Antibody Fv designs against a pterin-binding domain-containing protein from Aquificaceae

Target: MIEEKDLKEGKEFLILGYESENNPVVQKLKSMGLKEGKRVRILMKNGRVYLLKVDNTRIVIDKNLFQLLKKEVH

Starting Fv, numbered sequentially along each chain: VH: EVQLQQSGAELVRAGSSVKMSCKASGYDFTGDLMNWVKQRPGQGLEWIGYILVGYSLAKYNEKFKGKTTLTVDKSSSTAYMQLRSLTSEDSAVYFCARDLLNRKQPILDYWGQGTTLTVSS VL: DISMTQGTSSLSARLGDRVTISCRASQDIDKQVNWYQQKPDGTVSLLIYYSSNLHSGVPSRFSGSGSGTDYSLTISTLEQEDIATYFCQQGHREPLTFGGGTKLEIK

Structure prediction before any mutation:
């Protein structure tokens, strides 16, 4: 179980999957590189958006989309 | 096509502040990051920070936190950097550089021409 | 912070020579290295990104290679317009950091 306060700027997490695989937006997020098994670093955030780094790509998603990710903090 | 046009050279007194600009054209200014880089003779290049333009959200190299403020004016496609409490150590050439989001694109793929700052005592 | 070391600060070579400029990271950066050229007039341009990808419009005589901590930029056949200072830069972790630069001159 991951709480929002535990996912601060500079933290990394492993993508375990998505809360709903049937959501069409999930396929879009996967195509951008946010796939199960990928390590993601949080570069910036505020109450509305997250700037994420996965591989050599940086991606902006809103908080609602970020919450669809199942995450494991290491 | 893509152009980053920086404001002209500045000569300012120690202890004052300066604000320099970087006007973007030829691409969607609000879709990417804008970085700032400092170059002193003999000290190479130092990353100051970047701003997520669409959200006016800045992040700084810890070394420059408190010295620097990054802002944008989306309506004029212009990024700004303010330096405060100037000392001779701030005398340098400052570059803005574009940084693409959401694509496998290079970091800092287009640079402005640089703004020379000279701080006099 | 990840430090980037360019072991040679100045390099002289003849027109037509093969020139290699080295860059070493203080830790593994997973090929997340870029190379920049700064001309004598101060103009900075991207040459290579992600270790080995040639940026659009850059002559094919430029190439990059490396992995882990060791990276290099190669100019296969040196030309007069290649007089410049070359910087490596890592993008693996913030703060972004640059090598000290290698000034290339024609002798």
């Amino acid at each position: 179980m991951i709480e929002e306060k535990d996912l601060k700027e500079g933290k990394e997490f492993l993508i375990l999957g998505y809360e709903s695989e049937n959501n069409p937006v999930v396929q879009k997020l996967k195509s951008m590189g946010l796939k199960e098994g990928k390590r993601v670093r949080i570069l910036m955030k505020n109450g509305r958006v997250y700037l994420l780094k996965v591989d050599n790509t940086r991606i902006v998603i809103d908080k609602n989309l970020f919450q669809l990710l199942k995450k494991e903090v290491h | 096509e893509v152009q980053l046009q920086q404001s002209g050279a500045e000569l300012v007194r120690a202890g004052s502040s300066v604000k320099m600009s970087c006007k973007a054209s030829g691409y969607d200014f609000t879709g990417d990051l804008m970085n700032w880089v400092k170059q002193r003779p003999g000290q190479g290049l130092e990353w100051i920070g970047y701003i997520l333009v669409g959200y006016s959200l800045a992040k700084y190299n810890e070394k420059f936190k408190g010295k620097t403020t990054l802002t944008v004016d989306k309506s004029s496609s212009t990024a700004y950097m303010q330096l405060r409490s100037l000392t001779s150590e701030d005398s340098a050439v400052y570059f803005c550089a574009r940084d693409l989001l959401n694509r496998k694109q290079p970091i800092l793929d287009y640079w402005g021409q640089g703004t020379t700052l000279t701080v006099s005592s | 912070d990840i430090s980037m070391t360019q072991g040679t600060s100045s390099l002289s070579a003849r027109l037509g020579d093969r020139v290699t400029i080295s860059c070493r990271a203080s830790q593994d950066i997973d090929k997340q290295v870029n190379w920049y050229q700064q001309k004598p007039d101060g103009t900075v341009s991207l040459l290579i990104y992600y270790s080995s990808n040639l940026h659009s419009g850059v002559p094919s005589r430029f190439s990059g290679s490396g992995s882990g901590t060791d990276y290099s930029l190669t100019i296969s056949t040196l030309e007069q317009e290649d007089i410049a200072t070359y910087f490596c830069q890592q993008g693996h972790r913030e703060p972004l950091t640059f090598g000290g630069g290698t000034k290339l001159e024609i002798k």

All structures and binding outcomes here are computed predictions, not measurements. Residues labelled VH or VL belong to the antibody, and the rest to the target.

The first candidate combines VH Y50->F, VL Y50->S and VL R93->K. VH Y50 rests on M44 and L51, VL Y50 on N56, and VL R93 forms a salt bridge with E12 while lying against R41. With these changes, the binder is predicted to bind less tightly. The phenylalanine keeps the tyrosine's contacts, but the serine leaves N56, and the lysine loses E12 while staying near the like charge of R41. The VL losses may explain the decline, though neither is isolated.

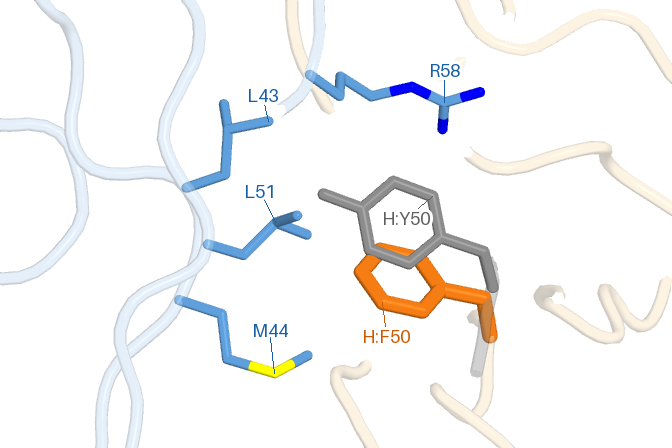
VH Y50->F near L43, M44, L51 and R58, with the old side chain gray, the new one orange and target residues blue. Throughout, dashed lines are the polar contacts of just the one model drawn; the text follows the consensus of the predictions, so the two can differ.

VH L101->E replaces a CDR-H3 leucine that lies against R58. For this variant, predicted affinity falls sharply. No reliable pose emerges. A glutamate might seem a natural partner for arginine, but this position probably needs nonpolar contact.

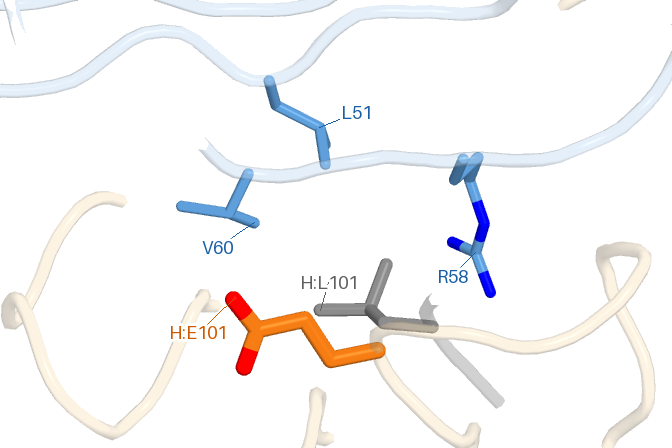
VH L101->E with L51, R58 and V60.

VL R93->Y alters the arginine that pairs with E12 and crowds R41. Computed binding places this candidate above the parent, and it becomes the new parent. The tyrosine lies against R41 without the salt bridge to E12. Removing the repulsion, which lysine retained, probably outweighs the lost charge pair.

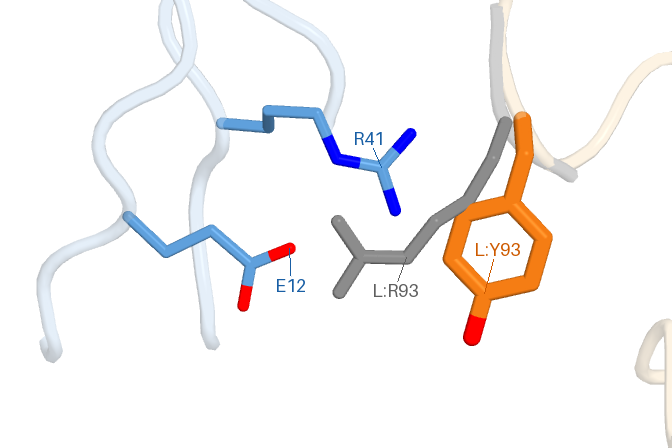
VL R93->Y with E12 and R41.

Next come VH L101->I and VH K104->P. The leucine contacts R58 and V60, while the lysine only grazes N56 and T57. Following these changes, the binder is expected to bind more tightly, and both carry forward. The isoleucine keeps the leucine's partners and the proline skims T57, so the contacts do not explain the gain. Proline may stiffen CDR-H3 in a useful shape.

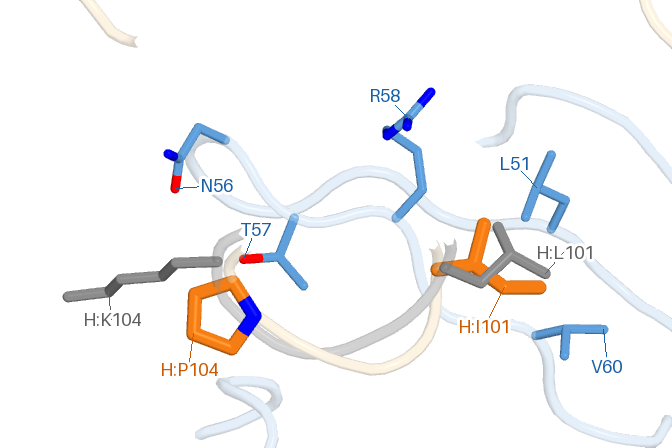
VH L101->I and VH K104->P with L51, N56, T57, R58 and V60.

VH R103->G and VL E94->F change residues that brush T57 and R58, and L43, respectively. With this pair, the binder is predicted to bind far less tightly. The glycine backbone bonds to R58 and the phenylalanine meets L43, but VH N102 loses its backbone hydrogen bond to R58 and VH I101 leaves V60. The loop seems to rearrange, though either change could be responsible.

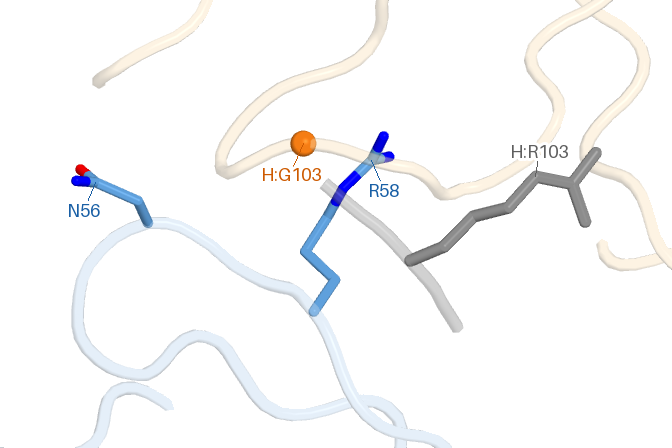
VH R103->G with N56 and R58, the old binder overlaid on the new pose.

VH R103->H changes that same lightly engaged arginine on its own. Predicted affinity holds steady, and the parent stays. Histidine makes equally faint contact with T57 and R58, suggesting that the arginine's charge matters little.

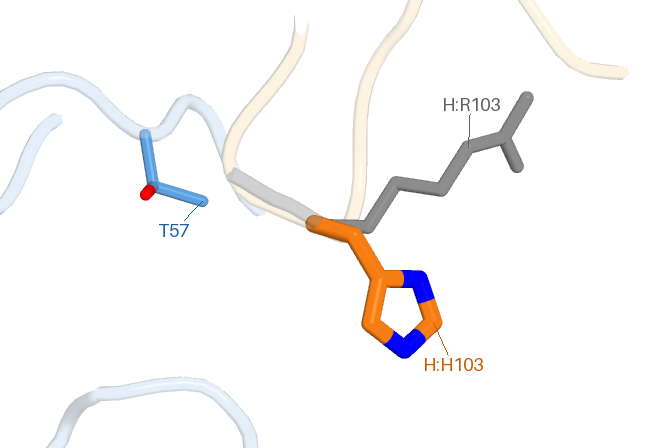
VH R103->H with T57.

VH D99->E and VH L100->E both address R58, which forms a salt bridge with the aspartate and a hydrogen bond with the leucine's backbone. The calculation places this candidate below the parent. VH E99 keeps the bridge, but VH E100 has no lasting contact, and VL G91 loses its bond to K53. Although VL E94 now also pairs with R58, the extra acid apparently does not make up for the disturbed backbone bonds.

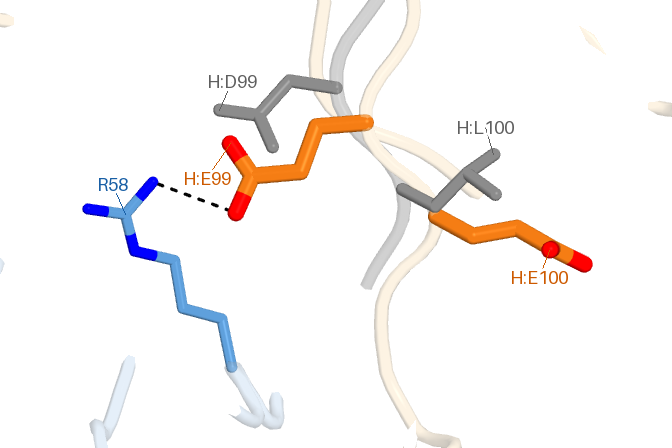
VH D99->E and VH L100->E with R58.

VH Y50->Q replaces the CDR-H2 ring that covers M44 and L51. Following this change, the binder is expected to bind much less tightly. Glutamine only grazes M44 and R58, VH I101 shifts from R58 and V60 to L51, and VH N102 loses its backbone bond to R58. The ring probably both covers the nonpolar patch and helps position CDR-H3.

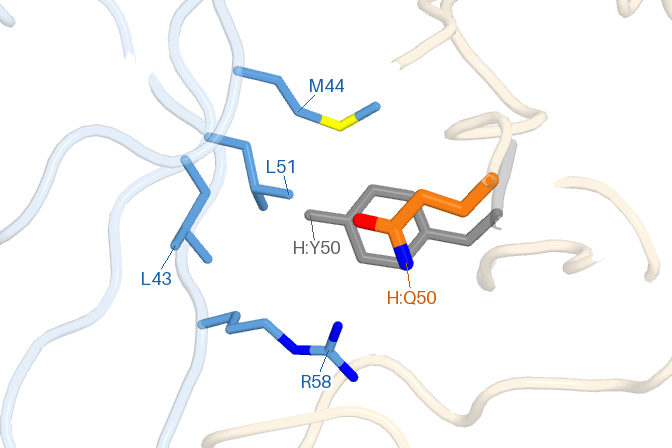
VH Y50->Q with L43, M44, L51 and R58.

VH L33->V shortens a CDR-H1 residue that touches L51. With valine, predicted binding is much weaker. The side chain no longer reaches L51, and VH N102 loses its hydrogen bond to the V60 backbone. VH L52 picks up L51, but the leucine's length at VH 33 seems hard to replace.

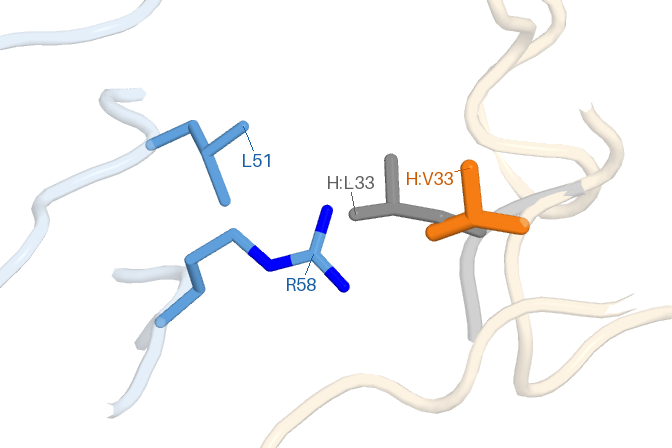
VH L33->V with L51 and R58.

Another candidate combines VH L52->V, VL G91->K and VL E94->W. The leucine sits against M44 and V60, the glycine backbone bonds to K53, and the glutamate brushes L43. Computed affinity declines steeply, and the model cannot place the binder with confidence. A lysine near K53 could bring crowding and repulsion, but the cause cannot be pinned on one change.

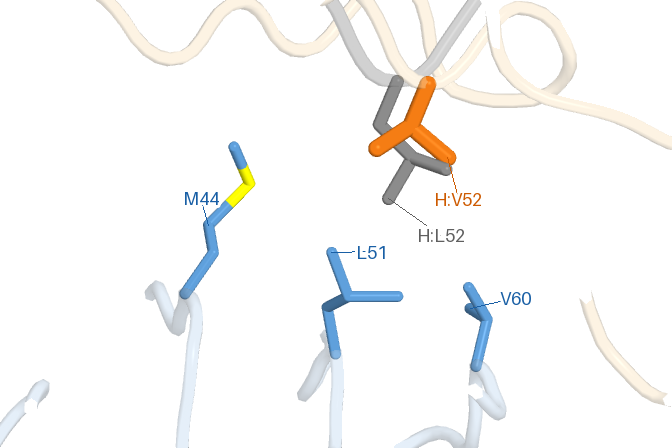
VH L52->V with M44, L51 and V60.

VH L52->E alone puts an acid in place of the leucine between M44 and V60. The prediction ranks it far below the parent. Glutamate still touches V60 but loses M44, and holding a charge against this nonpolar surface is probably costly.

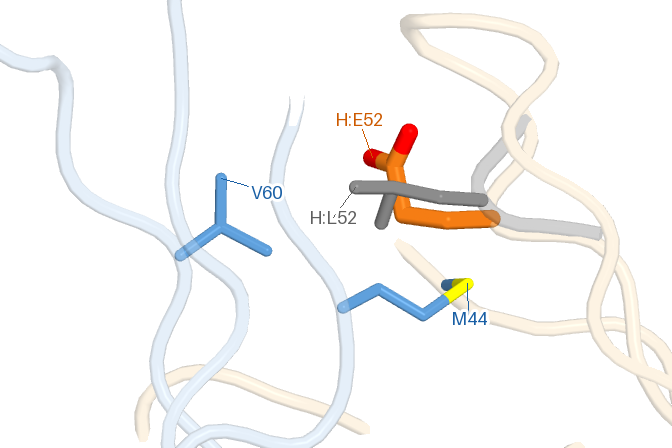
VH L52->E with M44 and V60.

VH L57->Q and VH L100->V change one leucine lying on M44 and N46 and another whose backbone bonds to R58. The binder is expected to bind about as tightly as the parent, which is retained. Glutamine keeps the old contacts and adds hydrogen bonds to N46 and the K45 backbone, while valine only skims R58. The gain and loss may cancel, or both may be minor.

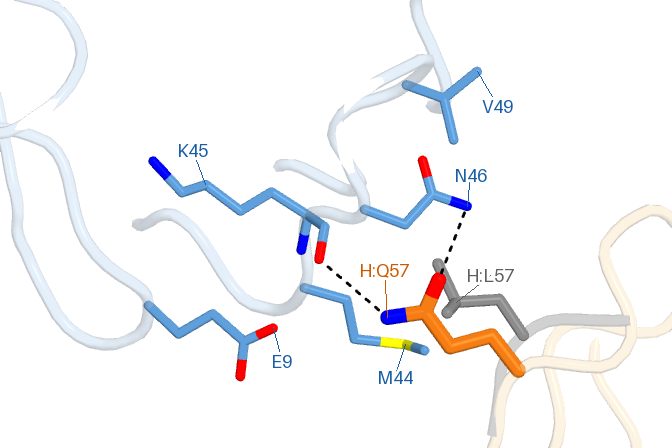
VH L57->Q with E9, M44, K45, N46 and V49.

VH L100->A and VH I101->M alter the backbone partner of R58 and its neighbor, which contacts R58 and V60. With both, the binder is predicted to bind less tightly. Alanine keeps the backbone bond. Methionine reaches L51, R58 and I59 but leaves V60, and VH N102 loses its bonds to the R58 and V60 backbones. The longer side chain may displace the loop, though the alanine could contribute.

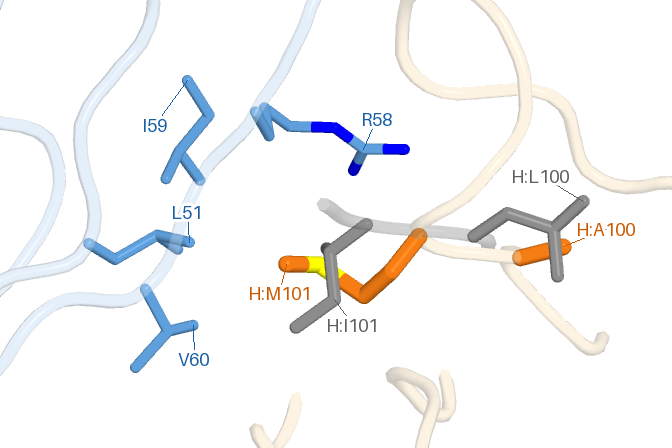
VH I101->M and VH L100->A with L51, R58, I59 and V60.

VH L57->M, VH Q105->G and VL H92->D come together. The leucine contacts M44 and N46, the glutamine grazes N56, and the histidine backbone bonds to R41. Predicted affinity improves, and this candidate becomes the parent. Methionine extends its contact to K45 and V49, and glycine pairs backbone to backbone with N56. Aspartate adds a salt bridge to R41 and a backbone bond to K53. Each plausibly helps, and together they appear to outweigh the V60 contacts that VH I101 and VH N102 lose.

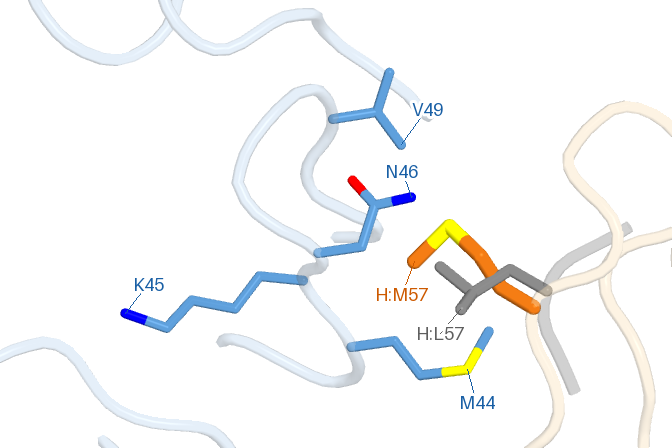
VH L57->M with M44, K45, N46 and V49.

VH M57->Y, VH N102->Q and VL D92->E each enlarge a contact residue. The methionine spans M44, K45, N46 and V49, the asparagine pairs with the R58 backbone, and the aspartate engages R41 and K53. The calculation places this candidate far below the parent. Tyrosine gains hydrogen bonds to E9 and K45 but loses V49, and glutamate forms salt bridges with R41 and K53. VH Q102 disengages, however, and VH G105 loses N56. Loss of the CDR-H3 backbone pairing is a plausible cause, though not an isolated one.

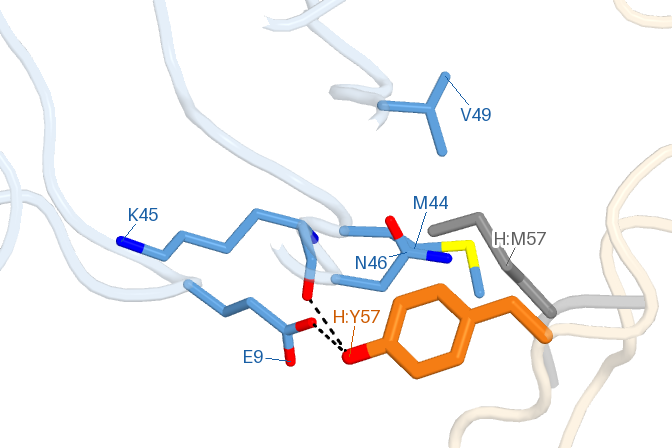
VH M57->Y with E9, M44, K45, N46 and V49.

VH Y50->P replaces the tyrosine, which in this parent rests on M44. Following the change, the binder is expected to bind less tightly. Proline still meets M44, but VH L52 leaves V60 and VH N102 loses its bond to R58. As with glutamine, removing the aromatic ring seems to unsettle neighboring contacts.

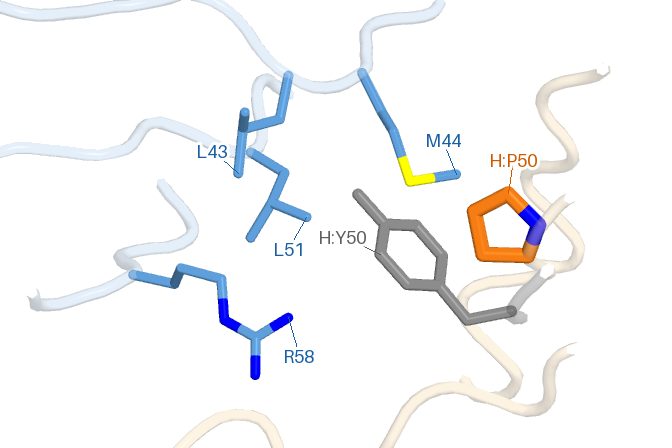
VH Y50->P with L43, M44, L51 and R58.

The best design carries VH L57->M, VH L101->I, VH K104->P, VH Q105->G, VL H92->D and VL R93->Y. It is predicted to bind far more tightly than the starting Fv, with a confidently modelled interface in which VL Y93 also hydrogen-bonds to E12 and R41.

Final Fv: VH: EVQLQQSGAELVRAGSSVKMSCKASGYDFTGDLMNWVKQRPGQGLEWIGYILVGYSMAKYNEKFKGKTTLTVDKSSSTAYMQLRSLTSEDSAVYFCARDLINRPGPILDYWGQGTTLTVSS VL: DISMTQGTSSLSARLGDRVTISCRASQDIDKQVNWYQQKPDGTVSLLIYYSSNLHSGVPSRFSGSGSGTDYSLTISTLEQEDIATYFCQQGDYEPLTFGGGTKLEIK

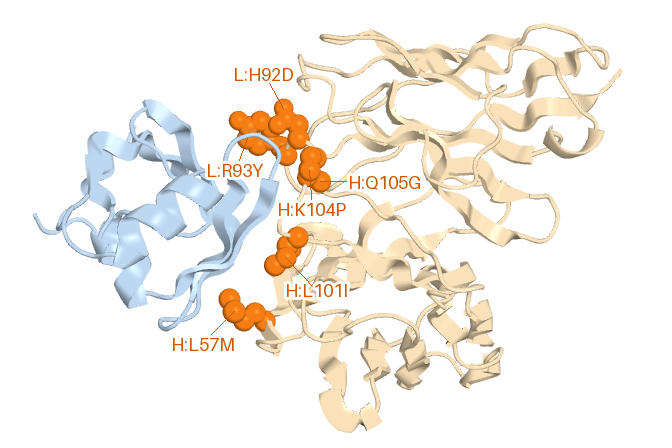
The final complex, with the target pale blue, the binder pale orange and the side chains changed from the start shown as orange spheres.

The predictions favor nonpolar cover for the target's M44, V49, L51 and V60: an aromatic ring at VH 50, leucines at VH 33 and VH 52, and VH Y55 over V49 and V60. VH 57 seems more tolerant, with methionine in the best design. Around R58 and N56, they favor aspartate at VH 99, a branched nonpolar residue at VH 101 and a CDR-H3 that keeps the backbone bonds of VH N102 and VH G105. Near R41 and K53, they favor a neutral aromatic at VL 93, and the best design adds aspartate at VL 92 while keeping VL G91. They disfavor positive charge at VL 93, acids at VH 52 or VH 101, a shorter side chain at VH 33, and new contacts gained at the expense of the backbone pairing with R58.